# Tuning a minibinder against an Erwiniaceae DUF1311 domain-containing protein

Target: MRARWFTIMGLFLPVLFFFSHSANAAEDCSKKTSDPEVFTCAQSNRAQAEKDLNLEYANAKKRINETFSAQPDVKKEYLSIFLEAQRGWLSYRDNQCKLFAHVADKNSNPYIVFTNNCVAQLDEERTKQLKEIPYD

Starting binder: MNEKFIKEMESKLKKLQELVNKAPEEKKEKYFMKLTLLRYYLSEFKENPKDEYFREKLIEHVDEVIKIAESQ

Folding the sequences together gives this model.
């Protein structure tokens, strides 16, 4: 009778606890009724969108490295273009959000709120675009 | 005199918040931005009532924004 097999098998729980990560939907700041709540809401939405964007940029770089692993010169060129595309996009984003927030007094709390909401929205859109990279 | 003005503006901003909550989805962001500006102007006026800039911004804009939101 071989009892040692039973003790090992019983313990790996079915864990399905992966994933729990829902992609975070941006919170609707228009439902907040006080200026501190609106400010915190916009700041939090930007922070989450920036986190998601930075993660997806790193993931896209990983996909590029894997896709071109046997073609180091192609990989190097693709990564160089990708970096420059991202730098250009960041410059566009920051200036577009200055236009969006321009209605507010410069550096006022509304200016910061509008900037953060604008950045969060553009970051979410860019994150979706990055998920398609590299193109086949 | 400032207290009466502040209470009047607070009442109008509360009404505007209700109109933002009912706004059509495509208009909601624009009306929310105007509400956010007007709340800021009132908060700044309370902190420095000698600065006419914020009083003038409130007077200039609050009724117009309410009328626009009511027409939607």
């Amino acid at each position: 009778m071989r009892a040692r097999w039973f003790t090992i098998m019983g313990l790996f729980l079915p864990v399905l606890f992966f994933f729990s990560h829902s992609a975070n939907a941006a919170e609707d700041c228009s439902k907040k009724t006080s200026d501190p709540e609106v400010f915190t809401c916009a700041q939090s939405n930007r922070a989450q969108a920036e986190k998601d964007l930075n993660l997806e940029y790193a993931n896209a770089k990983k996909r590029i490295n894997e896709t071109f692993s046997a073609q180091p010169d192609v990989k190097k060129e693709y990564l160089s273009i990708f970096l420059e595309a991202q730098r250009g996009w960041l410059s566009y984003r920051d200036n577009q959000c200055k236009l969006f927030a321009h209605v507010a007094d410069k550096n006022s709390n509304p200016y910061i709120v509008f900037t953060n909401n604008c950045v969060a929205q553009l970051d979410e859109e860019r994150t979706k675009q990055l998920k398609e990279i590299p193109y086949d | 005199m400032n207290e009466k003005f502040i209470k009047e503006m607070e009442s109008k901003l509360k009404k505007l918040q209700e109109l933002v909550n009912k706004a059509p989805e495509e208009k909601k962001e624009k009306y929310f931005m105007k509400l956010t500006l007007l709340r800021y102007y009132l908060s700044e006026f309370k902190e420095n009532p000698k600065d006419e800039y914020f009083r003038e911004k409130l007077i200039e804009h609050v009724d117009e924004v309410i009328k626009i939101a009511e027409s939607q």

All structures and binding effects here are computed, and would need experiments to confirm them.

## N21L and L37I

The starting binder is our first incumbent, the design to beat. Its N21 grazes target S30, and L37 rests on target V103, A104, P110 and F114. Suppose we introduce N21L and L37I. What happens to binding?

Result: It likely improves, and both swaps stay. L21 packs against target S30 and K31, while I37 keeps all but A104. The added nonpolar packing may outweigh a lost hydrogen bond from binder Y53 to target D105.

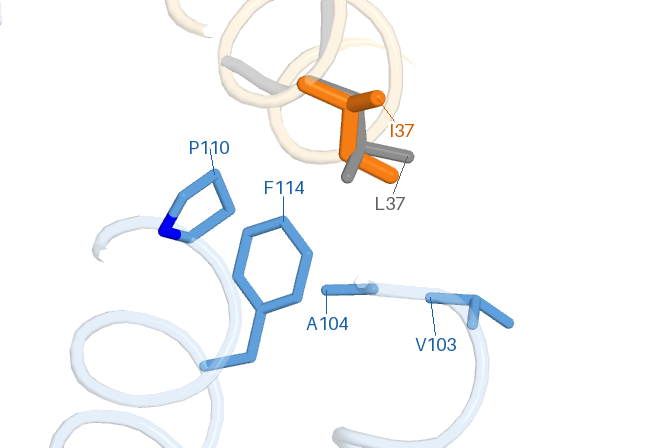
L37I beside target V103, A104, P110 and F114, with the old side chain gray, the new one orange and the target blue. Only one of the repeated predictions is pictured each time, with dashes for its possible hydrogen bonds; the text follows the consensus of the predictions, so the two can differ.

## Q17E, E29R and F32Y

Q17 hydrogen-bonds to the target backbone at S30 and K32, E29 touches target F100, and F32 sits on target C29, S30 and V38. Do Q17E, E29R and F32Y increase binding, decrease it or leave it unchanged?

Result: Predicted binding decreases sharply, with no reliable docking. One possible cause is that glutamate, unlike glutamine, cannot donate a hydrogen bond to a backbone carbonyl.

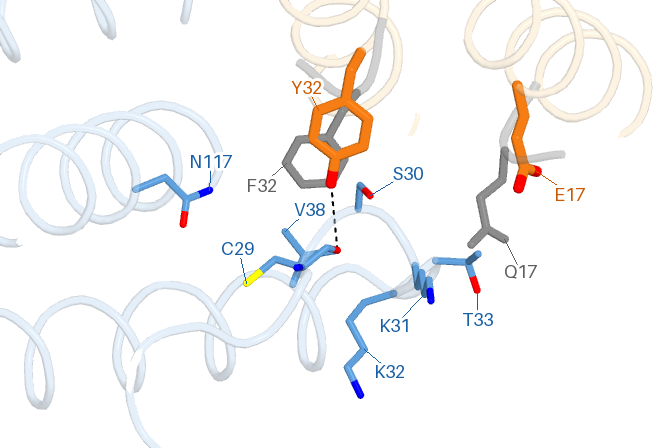
F32Y and Q17E near target C29, S30, K32 and V38.

## L21A, F32Y and I37Y

L21 and F32 flank target S30, and I37 covers target V103, P110 and F114. A colleague thinks L21A with F32Y and I37Y binds more poorly than the incumbent. Is that so?

Result: Yes, the prediction agrees. Y32 and Y37 hydrogen-bond to the target backbone at C29 and D105 respectively, but lose V38 and V103, and A21 makes no lasting contact. The new bonds apparently cannot repay the lost packing.

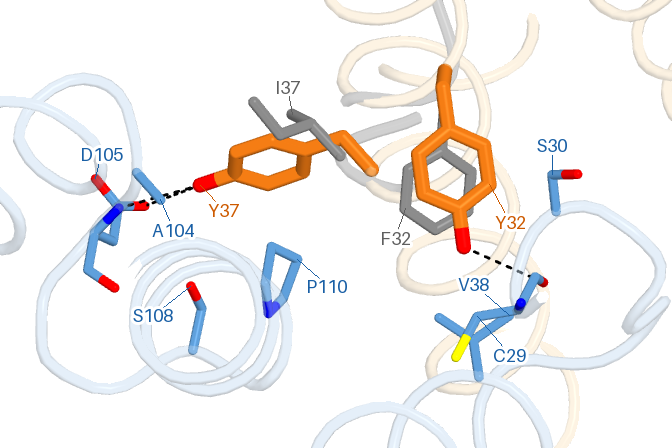
I37Y and F32Y with target C29, V38, D105 and P110.

## L21I and M33Y

L21 lies against target S30 and K31, and M33 against target F100 and F114. Does the L21I, M33Y mutant gain or lose affinity?

Result: It loses a great deal of predicted affinity and finds no dependable binding mode. A rigid ring may fit poorly between the target's phenylalanines, though L21I could share the blame.

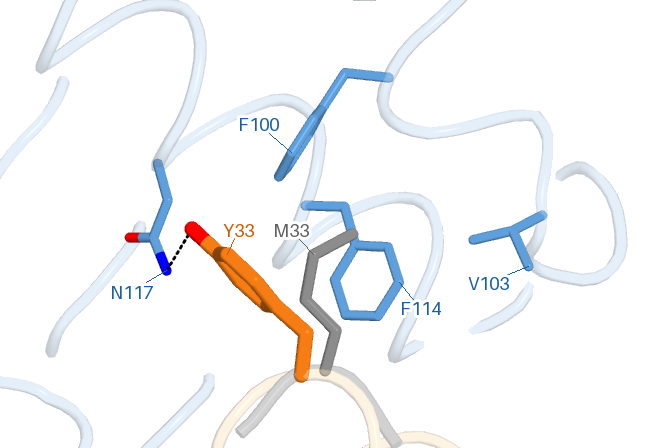
M33Y beside target F100 and F114.

## Q17W and E29M

Q17 bonds to the target backbone at S30 and K32, and E29 leans on target F100. What if we make Q17W and E29M?

Result: Binding probably weakens. M29 keeps F100, while W17 keeps the S30 bond and touches target T33 but loses the K32 bond. Tryptophan may be too bulky here.

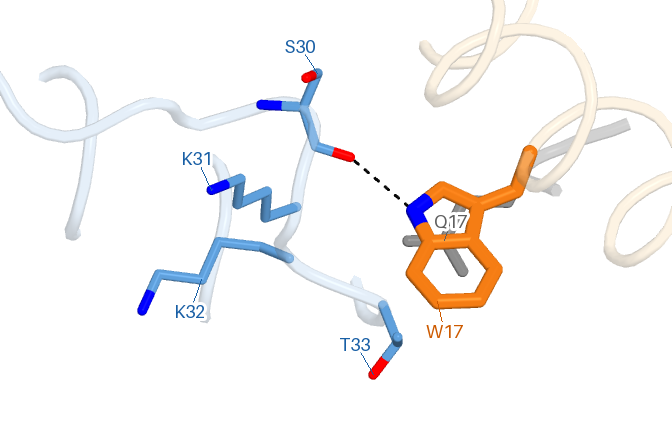
Q17W among target S30, K31, K32 and T33.

## L21M and R39Y

L21 contacts target S30 and K31, while R39 bonds to the backbone of target K32 and lies on target T33. How would you classify binding with L21M and R39Y: up, down or unchanged?

Result: Far down, by prediction. No trustworthy complex emerges, so contacts cannot tell us which swap hurts.

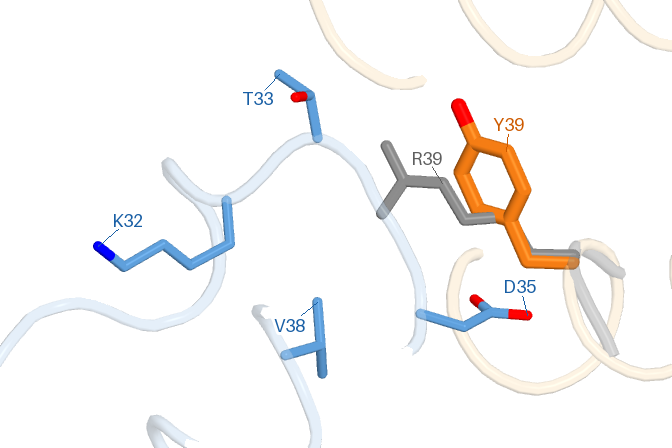
R39Y overlaid on the earlier pose, near target K32, T33 and D35.

## M33Y, T36M and R39Y

M33 touches target F100 and F114, T36 touches target P110 and F114, and R39 reaches target K32 and T33. Is my colleague right to expect poorer binding from M33Y, T36M and R39Y?

Result: Yes, much poorer in the model, with no settled placement. Enlarging two central residues may crowd the interface, and both tyrosines have appeared in losing mutants already.

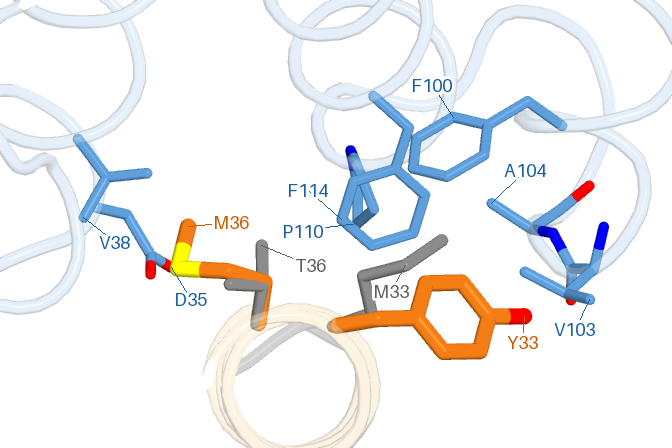
M33Y and T36M overlaid on the earlier pose, near target F100, P110 and F114.

## F32W, M33K and Y40W

F32 contacts target C29, S30 and V38, M33 meets target F100 and F114, and Y40 covers target S108 and P110. Is affinity gained or lost with F32W, M33K and Y40W?

Result: Predicted affinity rises, and all three carry forward. W32 trades V38 for target V113 and F114, and W40 adds target D35 and N109. K33 still lies along both phenylalanines and now bonds to the F100 backbone. Broader rings and lysine's combination of greasy stem and polar tip may all contribute.

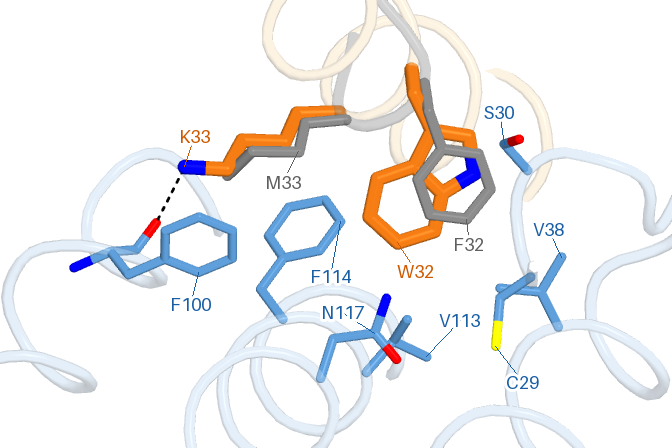
F32W and M33K with target S30, F100, V113 and F114.

## L21M, R39M and W40F

L21 touches target K31, R39 runs along target K32 to D35, and W40 spans target D35 and S108 to P110. Suppose we try L21M, R39M and W40F. How does binding respond?

Result: It probably weakens severely, as no convincing pose remains. The smaller ring at 40 may give up useful surface, but the swaps cannot be separated.

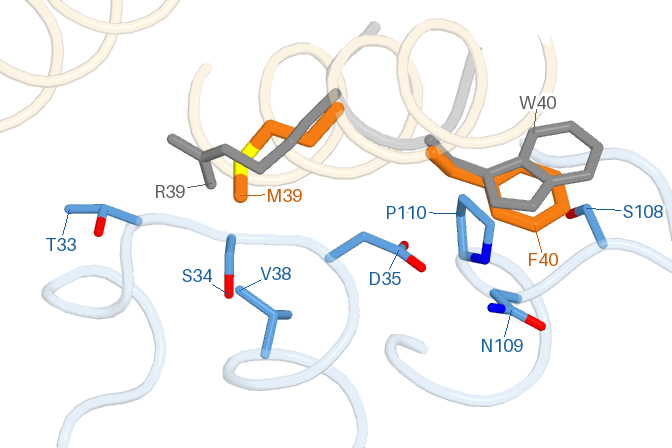
R39M and W40F overlaid on the earlier pose, near target T33, D35 and P110.

## K33F and I37M

K33 bonds to the backbone of target F100 and packs on F100 and F114, while I37 meets target A104, P110 and F114. With K33F and I37M, is binding increased, decreased or unchanged?

Result: Greatly decreased, in the prediction. F33 adds target V103 but cannot make the backbone bond, and M37 loses F114. Either loss could matter.

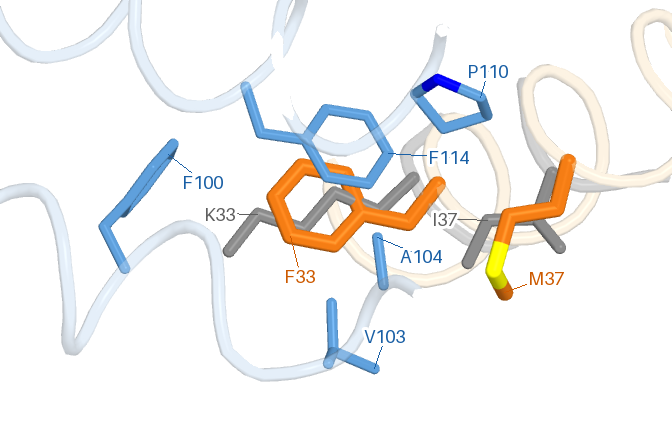
I37M and K33F beside target F100, V103, P110 and F114.

## Q17H and E29M

Q17 bonds to the backbone of target S30 and touches target T33, and E29 contacts target F100. My colleague expects Q17H with E29M to bind worse. Do you agree?

Result: No, it is predicted to bind more strongly and becomes the incumbent. H17 keeps the S30 bond and packs on target K31, while M29 offers F100 a nonpolar partner. E29M also accompanied Q17W, suggesting the compact histidine fits better, though the surrounding binder has since changed.

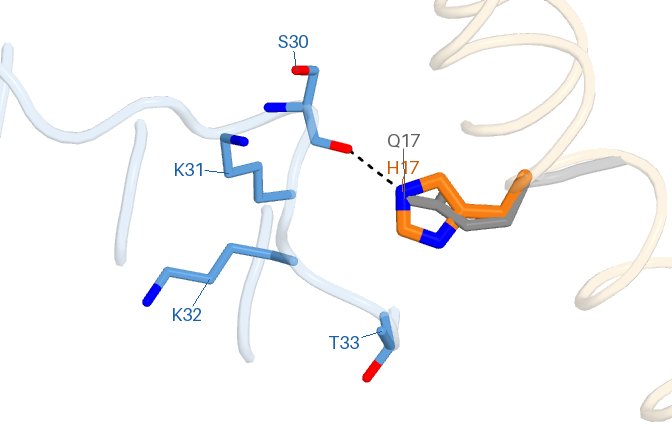
Q17H among target S30, K31, K32 and T33.

## R39L and V62A

R39 bonds to the backbone of target K32 and rests on target T33 and S34. V62 has no regular target contact. Do R39L and V62A gain or lose affinity?

Result: They gain predicted affinity and are kept. L39 gives up the bond but covers target T33, S34 and D35, so packing seems sufficient here. A62 stays off the interface, and its share is unknown.

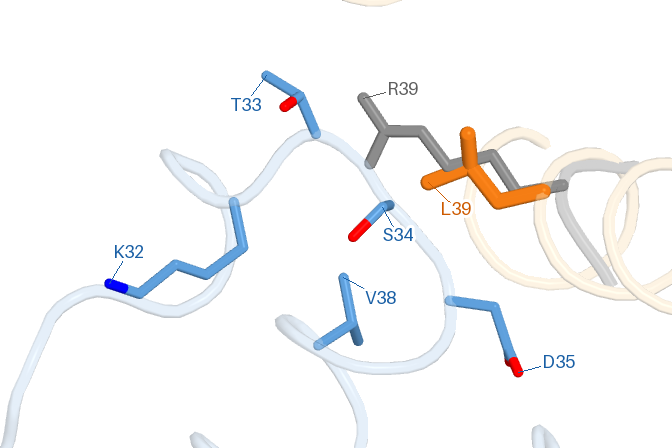
R39L along target K32 to D35.

## H17Q, M29S and I37D

H17 engages target S30 and K31, M29 target F100, and I37 target P110 and F114. What would H17Q, M29S and I37D do to binding?

Result: They would likely weaken it drastically, leaving no credible docking. Glutamine served at 17 before, so suspicion falls on shortening 29 and pressing a charge against a nonpolar patch at 37.

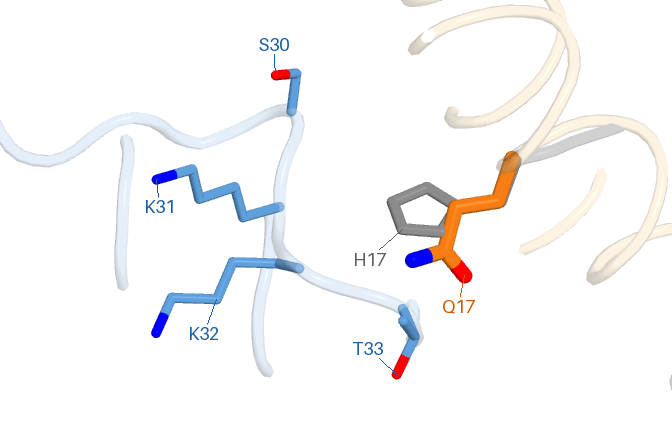
H17Q overlaid on the earlier pose, near target S30 and K31.

## M1G and T36I

M1 makes no stable target contact, while T36 sits on target P110, V113 and F114. Do M1G and T36I raise binding, lower it or leave it alone?

Result: They lower predicted binding. G1 remains uninvolved, and I36 exchanges target V113 for V38. The larger side chain may sit less comfortably in this central spot.

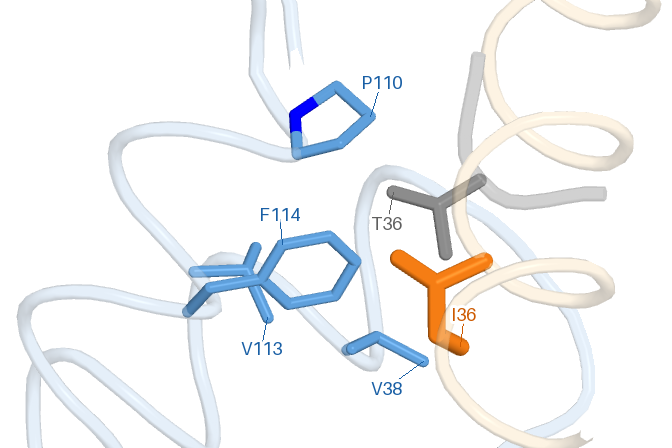
T36I among target V38, P110, V113 and F114.

## I37F and S43Y

I37 packs against target P110 and F114, and S43 against target D35. Is it true, as my colleague suspects, that I37F with S43Y binds more poorly?

Result: Yes, by a wide predicted margin, and the placement becomes uncertain. Two added rings may simply need more room than there is.

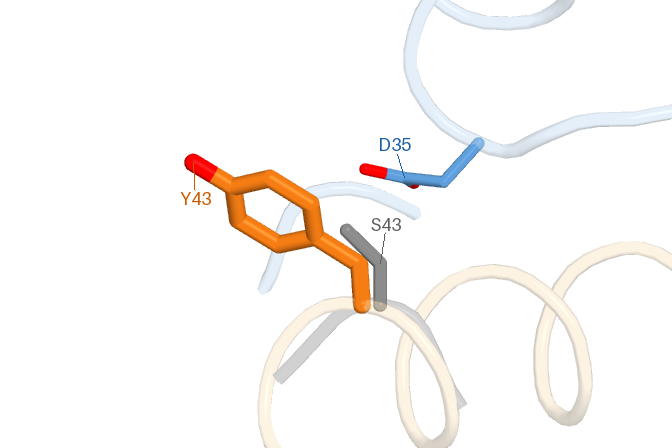
S43Y overlaid on the earlier pose beside target D35.

## L21D and K33R

L21 now only brushes target S30, while K33 holds its backbone bond to target F100 and packs on F100 and F114. Does affinity rise or fall with L21D and K33R?

Result: Computed affinity falls. R33 reproduces lysine's contacts and D21 skims target S30 and K31, so the contacts do not explain the drop.

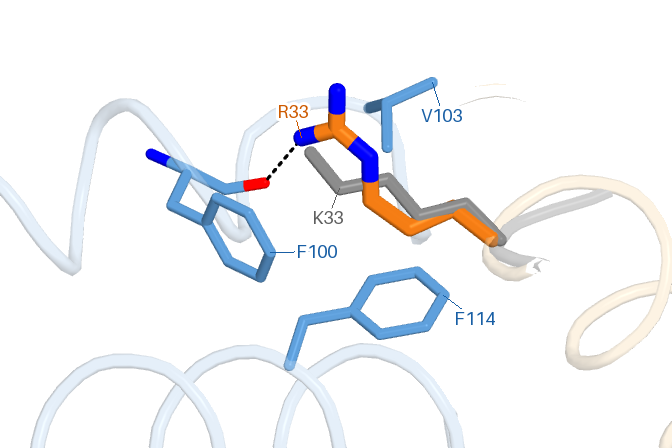
K33R with target F100, V103 and F114.

## L21T and S43T

L21 lightly touches target S30, and S43 rests on target D35. Imagine introducing L21T and S43T. What becomes of binding?

Result: It probably weakens. T21 loses steady contact and T43 only grazes D35, suggesting that even these peripheral contacts count.

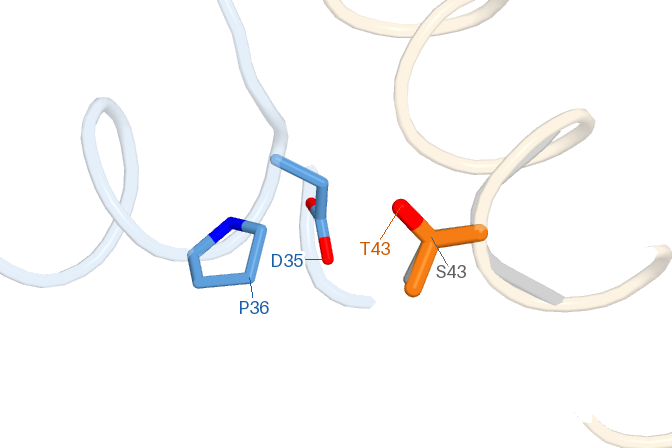
S43T near target D35 and P36.

## K33L and I37T

K33 engages target F100 and F114, and I37 covers target P110 and F114. Is binding stronger, weaker or the same with K33L and I37T?

Result: It is predicted to be far weaker, with no well-defined complex. Leucine cannot supply the backbone bond and threonine offers less nonpolar surface, which together may loosen the grip around F114.

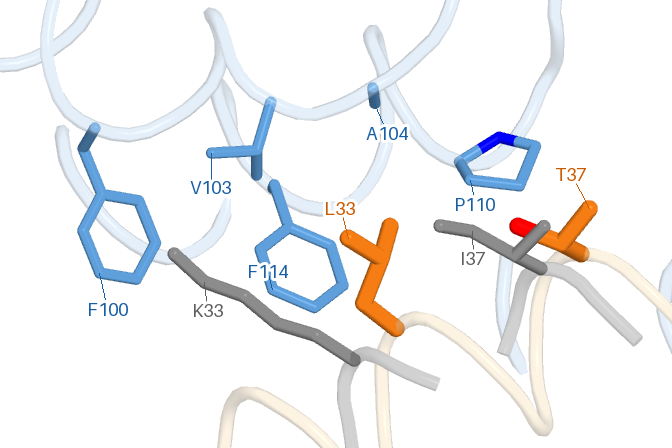
K33L and I37T near target F100, P110 and F114.

## K15Y, E47A and Y53K

Neither K15 nor E47 steadily contacts the target, and Y53 just brushes target D105. My colleague thinks K15Y, E47A and Y53K will reduce binding. Will they?

Result: No, predicted binding strengthens, and the swaps are kept. None of the new residues holds a target contact, so the interface offers no direct explanation.

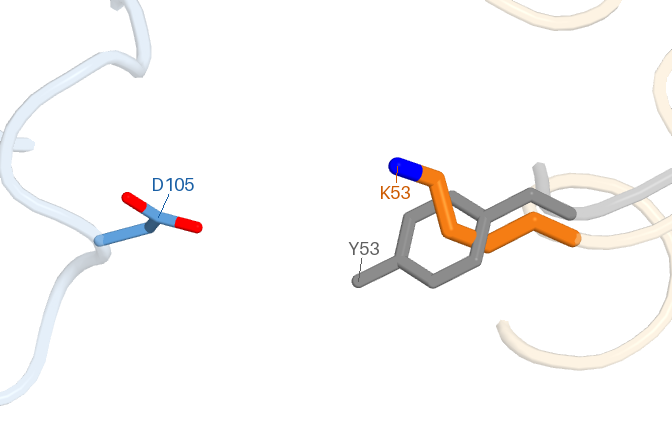
Y53K near target D105.

## The best design and what this target wants

That last mutant is the best overall, with a confidently modelled interface and far better predicted binding than the start.

Final binder: MNEKFIKEMESKLKYLHELVLKAPEEKKMKYWKKLTILLWYLSEFKANPKDEKFREKLIEHADEVIKIAESQ

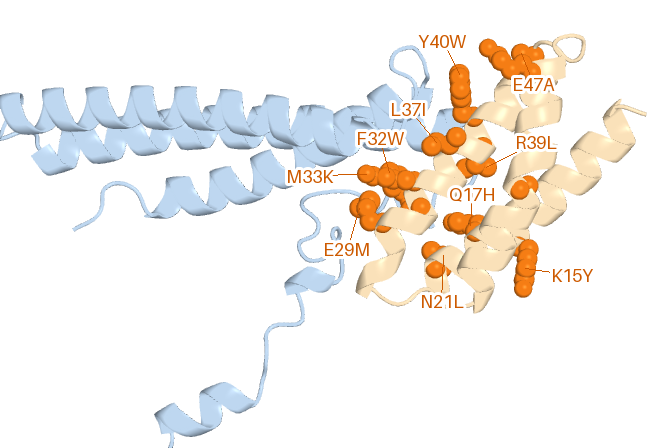
The final complex, with the target pale blue, the binder pale orange and changed side chains as orange spheres.

The binder's second helix carries most of the interface. Against target F100, P110 and F114, the predictions favor methionine at 29, lysine at 33 with its backbone bond, a small threonine at 36 and isoleucine at 37. They favor broad tryptophans on either side: W32 over target S30, V113, F114 and N117, and W40 over target D35 and S108 to P110.

At the edges, the preferred binder has H17 bonding to the backbone of target S30, leucine at 21, L39 along target T33 to D35, and a small S43 beside D35. Binder E25 also touches target F18.

Since swaps came in groups, individual preferences remain inferences. Still, the predictions argue against aromatic rings at 33 or 37, polar residues at 37, extra bulk at 36 or 43, and replacing L21.